Improving a nanobody against undecaprenyl-phosphate Ara4FN transferase

The target is undecaprenyl-phosphate Ara4FN transferase from Bacteroidota, possibly a single domain of it.

Target sequence: MMQISVIIPLLNERESLNELHRWIAEVMRKNAFSYEIIFIDDGSTDGSWNEIKRIAAEDNQVKGIRFLKNYGKSQALNIGFKKSKR

Starting nanobody, numbered sequentially along the chain: QVKLEESGGGSVQTGGSLRLTCAASGRTSSIFAMGWFRQAPGKEREFVSGIGWSDGSTGYADSVKGRFTISRDNAKNTVDLQMNSLKPEDTAIYYCAARSEIREGGLEILSFYWGQGTQVTVSS

Modelled complex:
């Protein structure tokens, strides 16, 4: 069965995370996709990581990785690909 | 590693109550949330209720609000789900779940653990 991995690198997106998660989950369920969402926190300081953890507590398809310091979107994407299923 | 053991499932009639318990063992210091998911025949596994490990904050699916109460005992590493006013549509396999945060190198990584599941059956 094919599974879709949605990889989302972010930095300081606390206020948008809840709506983004709802939208992705709704789209995937409407299309009957099996999916996972991998949030890659590139060192946020605004509480984004805590929001990711709150979302993950209620959605088992959500995974998260956080860096100790900012590496930029391309580095975060590279690590996300290494952690995703192939 | 985190291991989860569920107990308390069974059969009751509509309007009845059950109390589920989940005990965590192993690397429990990394747990930041525990809770319950359920899966009815032919349906996807869905969130029921969760509780934050340190702050005690709770969340409930809309379908169970006011009927189910989640509670924790951090000293025993247990989480209970008190299920009142049960309906036939609550019939499902109930899975305990734990979310943990581990540090590996310069990364913090969220992990997910499941119990084996316990059957809850509510008859008319």
């Amino acid at each position: 069965m094919m599974q879709i991995s949605v990889i989302i690198p972010l930095l300081n997106e606390r206020e948008s995370l809840n709506e983004l998660h709802r939208w992705i989950a709704e789209v995937m369920r409407k299309n009957a996709f099996s999916y996972e969402i991998i949030f890659i926190d590139d060192g946020s300081t605004d509480g984004s990581w805590n929001e990711i953890k709150r979302i993950a507590a209620e959605d088992n398809q959500v995974k998260g990785i956080r860096f100790l310091k900012n590496y930029g979107k391309s580095q975060a994407l590279n690590i996300g690909f290494k952690k995703s299923k192939r | 590693q985190v291991k989860l053991e569920e107990s308390g499932g069974g059969s009751v009639q509509t309007g009845g109550s059950l109390r589920l318990t989940c005990a965590a063992s192993g690397r429990t210091s990394s747990i930041f949330a525990m809770g319950w998911f359920r899966q009815a025949p032919g349906k996807e596994r869905e969130f029921v209720s969760g509780i934050g490990w340190s702050d005690g904050s709770t969340g409930y699916a809309d379908s169970v609000k006011g009927r189910f109460t989640i509670s924790r005992d951090n000293a025993k590493n247990t989480v209970d789900l008190q299920m009142n006013s049960l309906k036939p549509e609550d019939t499902a396999i109930y899975y305990c779940a734990a979310r943990s945060e581990i540090r590996e190198g310069g990364l913090e990584i969220l992990s997910f653990y499941w119990g084996q599941g316990t059957q809850v059956t509510v008859s008319s």

All structures and binding effects described here come from computation rather than from experiment.

1. The first mutant is F32L/I109F. The binder's Phe32, in CDR1, rests against target Lys53, while Ile109, in CDR3, only grazes target Gly64 and Lys83. F32L/I109F is predicted to leave the nanobody a much weaker binder. No reliable complex emerges, so the new contacts are unknown. Losing the ring beside the lysine or adding bulk at position 109 could each be responsible.

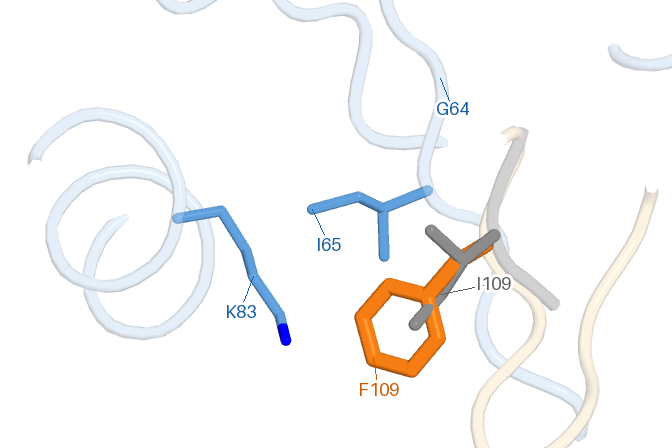
I109F near target Gly64, Ile65 and Lys83, with the old side chain in gray, the new one in orange and target residues in blue. In every panel, a dashed line is a polar contact in that particular model; the text goes by what most predictions agree on, which may be fewer bonds.

2. R99Y/G106Q/L110F changes three CDR3 residues. Arg99 hydrogen-bonds to the backbone of target Ala56 and Val62, and Gly106 pairs backbone to backbone with target Leu68. Leu110 does the same with target Gly64 while nestling against Trp49 and Lys53. In this mutant, predicted recognition of the target is far poorer. The model cannot place the binder with confidence, and with three contact points altered together, the cause cannot be singled out.

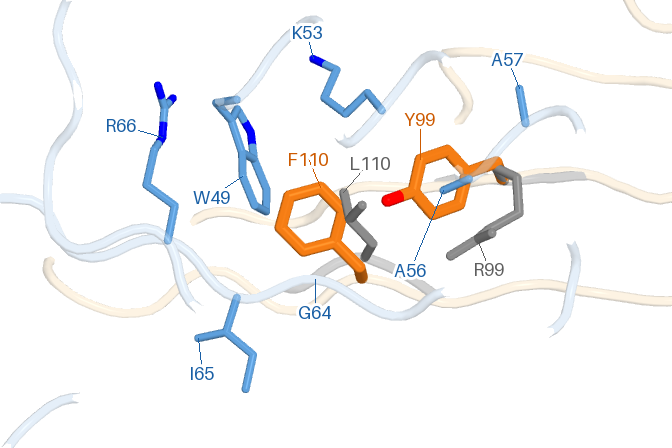
L110F and R99Y, overlaid on the earlier design's pose, with target Trp49, Lys53, Ala56 and Gly64.

3. S100V replaces a CDR3 serine that has no lasting contact with the target. The computed result is essentially unaltered binding. Valine stays out of contact too, which probably explains the indifference. Nearby, the binder's Glu101 gains packing on target Lys53 and its Leu107 loses touch with target Ile65. The starting design is kept.

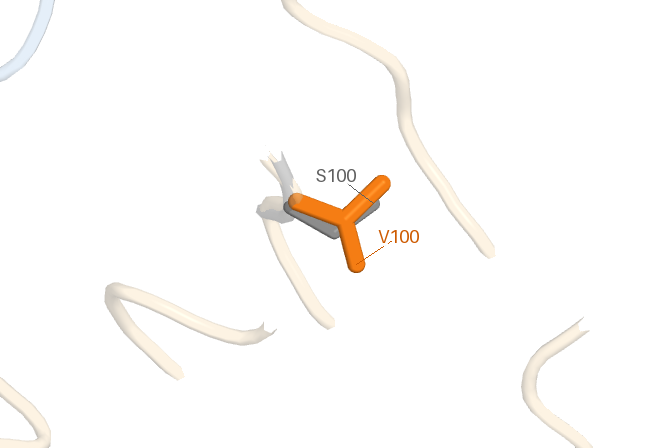
S100V, with no target residue near enough to be drawn.

4. R99Y/L107Q alters Arg99, with its bonds to the target backbone, and CDR3 Leu107, which lies on target Ile65 and Phe67. The pair is expected to make the nanobody a much weaker binder, and no dependable pose is found. Tyrosine cannot reproduce arginine's fan of hydrogen-bond donors. Both mutants carrying R99Y have fared badly, which casts suspicion on it, although neither tests it alone.

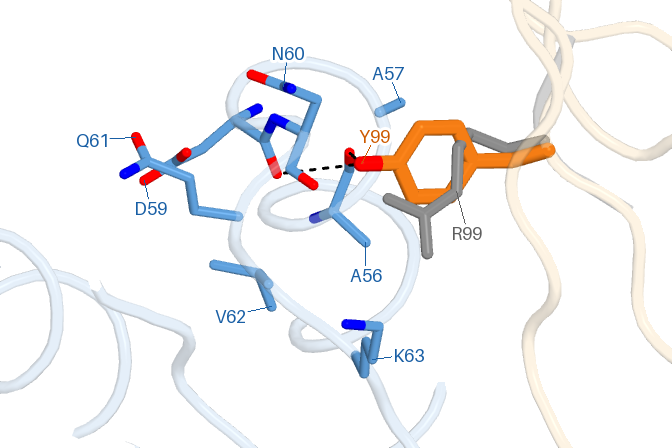
R99Y beside target Ala56, Asp59, Asn60 and Val62.

5. E108Q removes a charge from CDR3. Glu108 meets target Arg66 through a backbone hydrogen bond, packing and a salt bridge. In the E108Q mutant, modelled recognition of the target is intact. Glutamine keeps the backbone bond, trades the salt bridge for a hydrogen bond and lies against target Trp49, Arg66 and Leu68. The binder's Glu101 also reaches Trp49. The charge at 108 thus seems dispensable, but without a clear gain the substitution is not adopted.

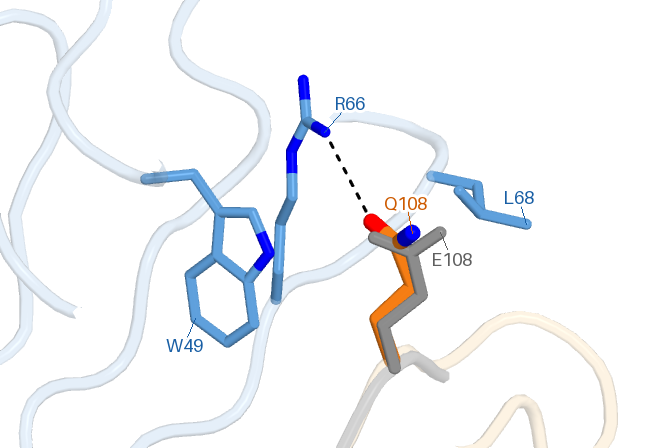
E108Q among target Trp49, Arg66 and Leu68.

6. R99S/E101R/I109L changes the backbone-binding Arg99, the peripheral Ile109, and Glu101, which forms a salt bridge with target Lys53. Computed binding is far weaker, with no credible arrangement of the two proteins. Serine is probably too short to reach the partners of Arg99, and arginine at 101 would bring a positive charge toward the lysine. Either could be enough.

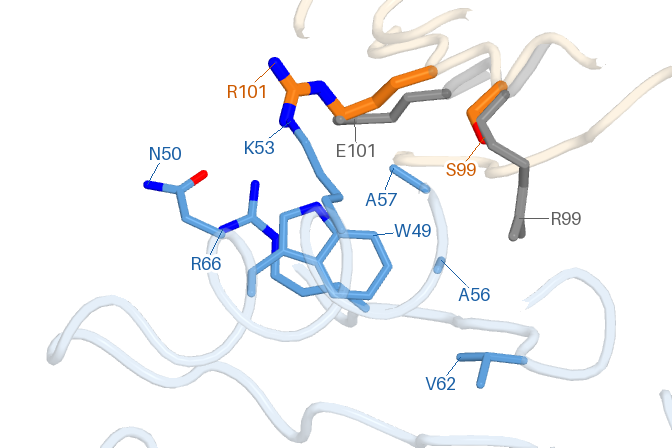
R99S and E101R, superimposed on the earlier design's pose, with target Trp49, Lys53, Ala56 and Val62.

7. F32Y/G52L adds a hydroxyl to the ring that rests on target Lys53, and a side chain to CDR2 Gly52, which makes no consistent contact. F32Y/G52L leaves the nanobody a stronger predicted binder. Tyr32 keeps the packing and adds a hydrogen bond to the backbone of Lys53, while Leu52 reaches target Arg54. The binder's Glu101 and Glu108 also gain packing, on target Lys53 and Trp49 respectively. Both substitutions plausibly help by extending the grip on this target helix, and their shares cannot be separated. This mutant becomes the best design so far.

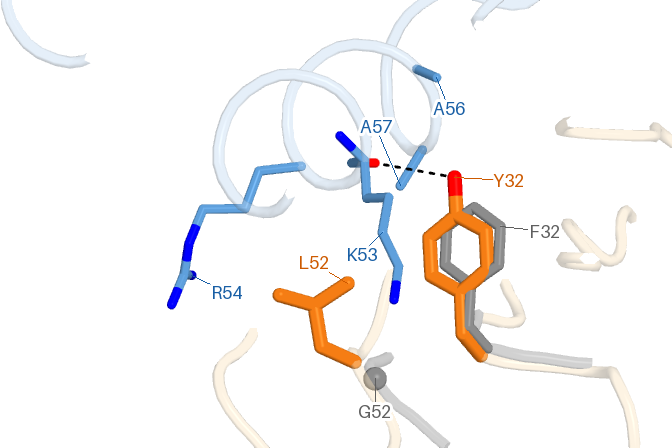
F32Y and G52L against target Lys53, Arg54, Ala56 and Ala57.

8. Y32S/D55P/F112N is built on that design. Tyr32 holds target Lys53, CDR2 Asp55 forms a salt bridge with target Arg54, and CDR3 Phe112 leans on target Asn60. In this mutant, predicted recognition is much poorer, and the binder finds no convincing position. Two rings and a charge pair disappear together, and proline may also distort CDR2, so there are several possible causes.

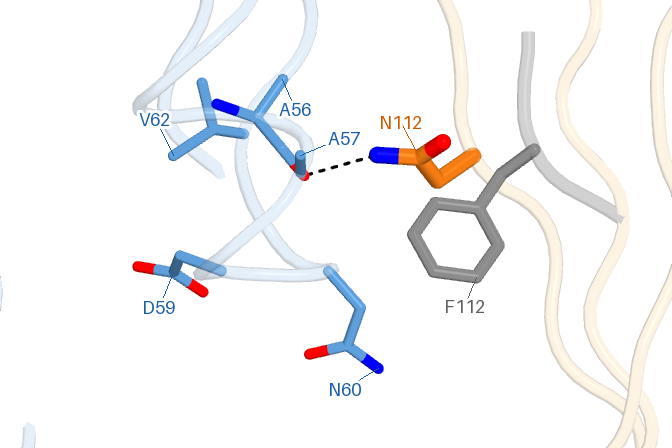
F112N near target Ala56, Asp59, Asn60 and Val62.

9. E108L/F112S replaces Glu108, which now touches target Trp49 and Leu68 as well as Arg66, and Phe112, the neighbor of target Asn60. The computation gives far weaker binding and no trustworthy pose. Since E108Q showed that the charge at 108 can be spared, suspicion leans toward the small polar residue at 112, though the leucine is not ruled out.

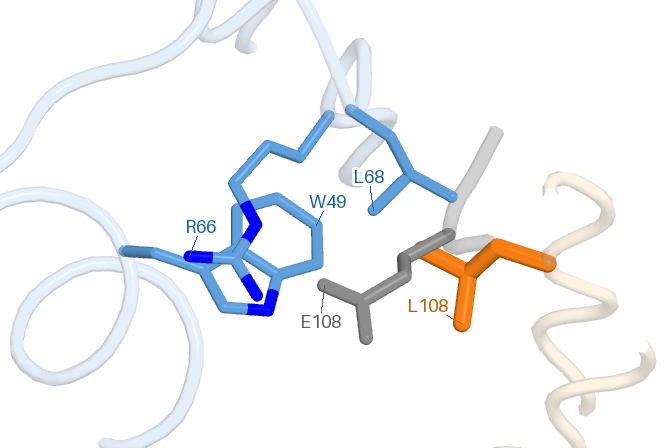
E108L, laid onto the earlier design's pose, with target Trp49, Arg66 and Leu68.

10. E108P changes only Glu108, whose backbone pairs with target Arg66. E108P is predicted to leave the nanobody a far weaker binder. Proline retains a backbone bond and packing with Arg66, but loses the salt bridge and the contacts with target Trp49 and Leu68. The pose shifts, and the binder's Arg103 and Gly106 both let go of Leu68. Proline's rigid ring and missing backbone NH probably suit this strand-like stretch of CDR3 poorly.

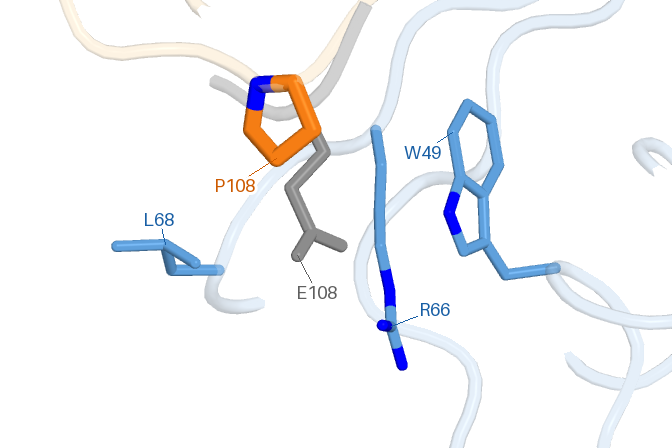
E108P with target Trp49, Arg66 and Leu68.

11. L107E/E108L/S111E swaps the chemistry of two CDR3 neighbors and adds a charge farther along. Leu107 lies on target Ile65 and Phe67, Glu108 spans target Trp49, Arg66 and Leu68, and Ser111 has no stable contact. In this mutant, modelled recognition of the target is better. Glu107 keeps the same packing partners, and Leu108 keeps everything except the salt bridge. Glu111 makes no steady contact, and framework Phe37 loses its packing on target Glu58.

The contacts do not clearly explain the gain. Leucine may suit the largely nonpolar surface at 108, and extra negative charge may complement the target's nearby lysines. All three substitutions are carried forward. With leucine accepted here, F112S looks the likelier problem in mutant 9.

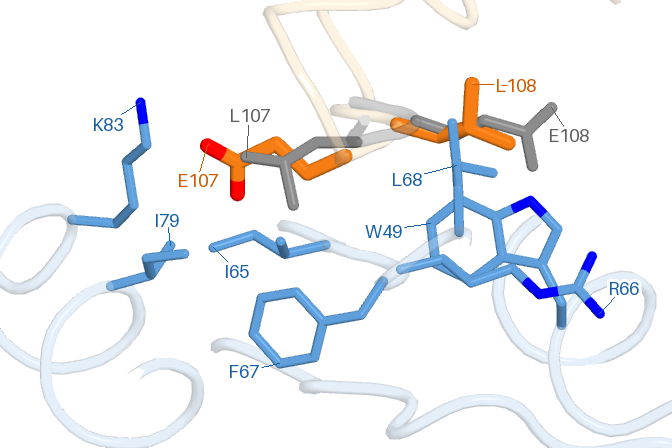
L107E and E108L with target Trp49, Ile65, Arg66, Phe67, Leu68 and Lys83.

12. Y32D puts an acid in place of the tyrosine that packs against target Lys53 and bonds to its backbone. Computed binding is much weaker. Despite its opposite charge, Asp32 hardly reaches the lysine. The binder's Arg99 moves over to Lys53 and abandons target Ala56 and Val62, and a new contact between binder Ile109 and target Ile65 does not compensate. Position 32 appears to need a ring's reach and flat surface more than a complementary charge.

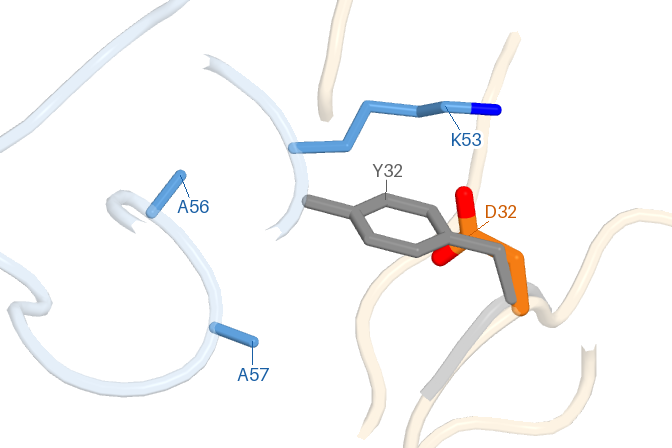
Y32D beside target Lys53, Ala56 and Ala57.

13. R103L/G106S/L110S alters two CDR3 contacts with target Leu68, the packing of Arg103 and the backbone bond of Gly106. It also replaces Leu110, which sits against target Trp49, Lys53 and Gly64. The expected result is a much weaker binder.

Both serines keep their backbone pairing and add hydrogen bonds, Ser106 to target Tyr71 and Ser110 to the Gly64 backbone. The binder's Glu107 gains a salt bridge with target Lys83 but leaves Ile65. Meanwhile, Leu103 only brushes Leu68, and the packing at 110 is gone. New polar bonds apparently cannot repay the lost packing, though no single substitution can be blamed.

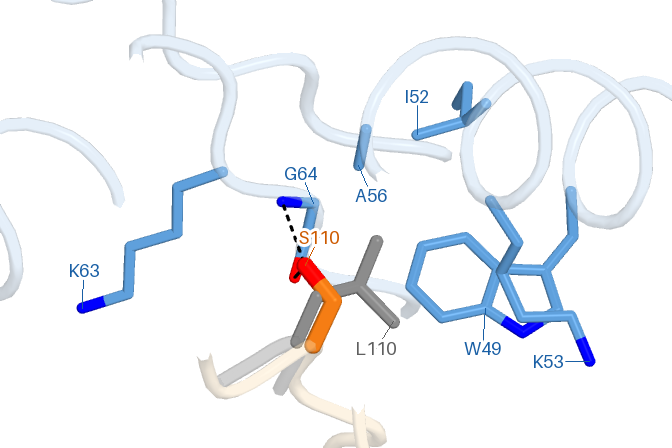
L110S among target Trp49, Ile52, Lys53, Ala56 and Gly64.

14. Y32R/G106R places arginines at Tyr32, the partner of target Lys53, and Gly106, the backbone partner of target Leu68. In this mutant, predicted recognition is far poorer. Arg32 still packs on Lys53 but loses the hydrogen bond and brings like charges together. Arg106 keeps its backbone bond but sits close to target Lys69. The binder's Glu101 also loses packing on Lys53. Repulsion at the two sites probably outweighs new hydrogen bonds from binder Ser57 to target Arg54 and from binder Arg99 to the backbone of target Asp59.

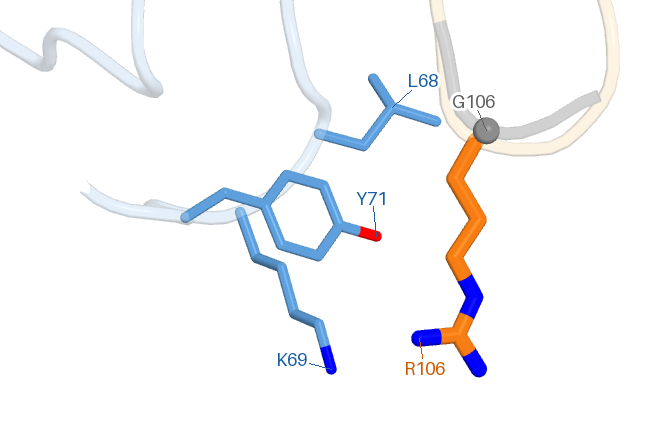
G106R near target Leu68, Lys69 and Tyr71.

15. F112L trims the CDR3 ring that leans on target Asn60 to a smaller nonpolar side chain. The computation gives tighter binding to the target. Leu112 still packs on Asn60, the binder's Phe37 regains target Glu58, and its Arg99 adds a hydrogen bond to the backbone of target Asp59. Leucine may let this target loop settle closer while supplying a nonpolar surface that asparagine and serine would lack. F112L joins the best design so far.

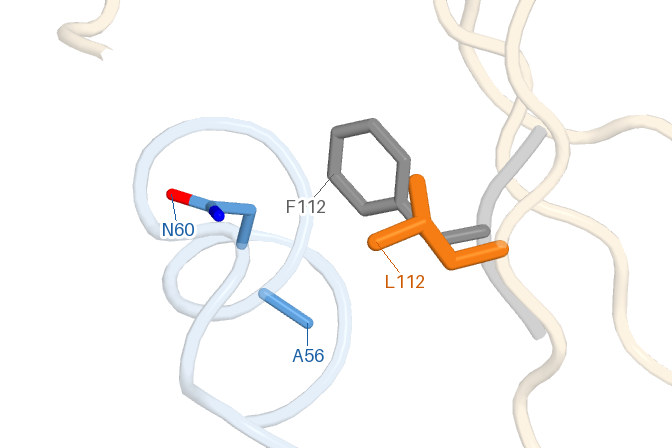
F112L next to target Ala56 and Asn60.

16. L110Y enlarges Leu110, which fits against target Trp49 and Lys53 and pairs with the Gly64 backbone. L110Y is predicted to leave the nanobody a far weaker binder, and the complex can no longer be modelled with confidence. The site, between a target helix and strand, is probably too snug for a ring. That reading also fits the earlier mutant containing L110F, while the one containing L110S suggests that the space needs filling.

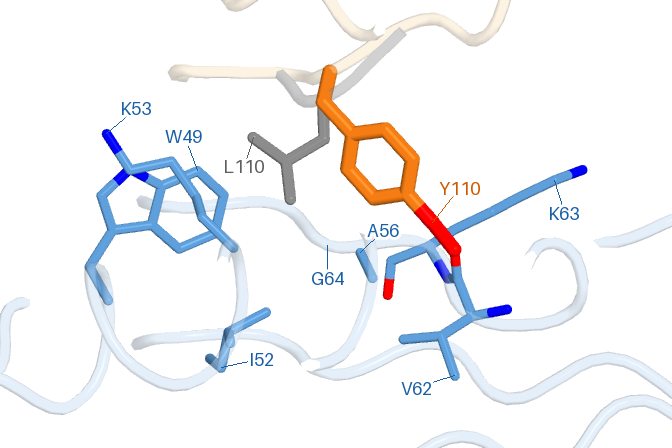
L110Y surrounded by target Trp49, Ile52, Lys53, Ala56, Val62 and Gly64.

The best design overall is mutant 15, which carries F32Y/G52L/L107E/E108L/S111E/F112L. It has a confidently modelled interface and is predicted to bind far better than the starting nanobody.

Final sequence: QVKLEESGGGSVQTGGSLRLTCAASGRTSSIYAMGWFRQAPGKEREFVSGILWSDGSTGYADSVKGRFTISRDNAKNTVDLQMNSLKPEDTAIYYCAARSEIREGGELILELYWGQGTQVTVSS

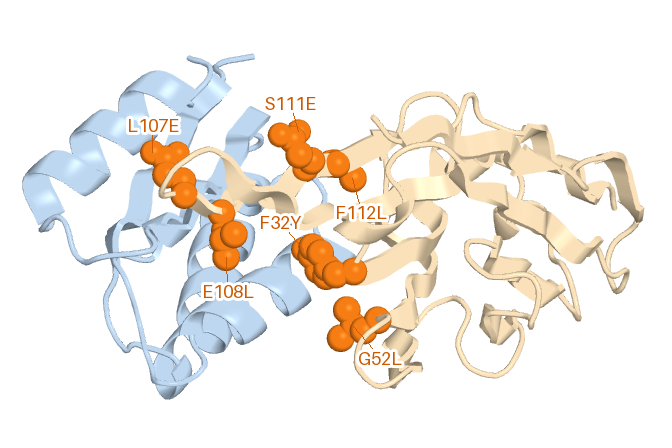
The whole final complex, with the target in pale blue, the binder in pale orange and the side chains that differ from the start as orange spheres.

For this target, the predictions favor a CDR3 that runs along the target's backbone, with binder positions 106, 108 and 110 hydrogen-bonded to target Leu68, Arg66 and Gly64. Glycine stays at 106, and leucine fits best at 110. Position 108 accepts glutamate, glutamine or leucine, all of which can cover target Trp49 and Leu68. Glutamate works at 107, where in the final model it lies on target Ile65 and Phe67 and forms a salt bridge with Lys83.

Along the target helix, the predictions favor an aromatic residue at binder position 32 and glutamate at 101, both on target Lys53, with leucine at 52 against target Arg54. The binder's Arg99 is worth keeping for its bonds to the backbone of target Ala56, Asp59 and Val62, although it was never changed alone. Leucine is preferred at 112, where it joins framework Phe37 and Trp114 around target Asn60.

The clearest things to avoid are aspartate at binder position 32, proline at 108 and tyrosine at 110. Mutants with several substitutions also argue against small polar residues at 110 or 112, and against positive charges facing target Lys53 or Lys69.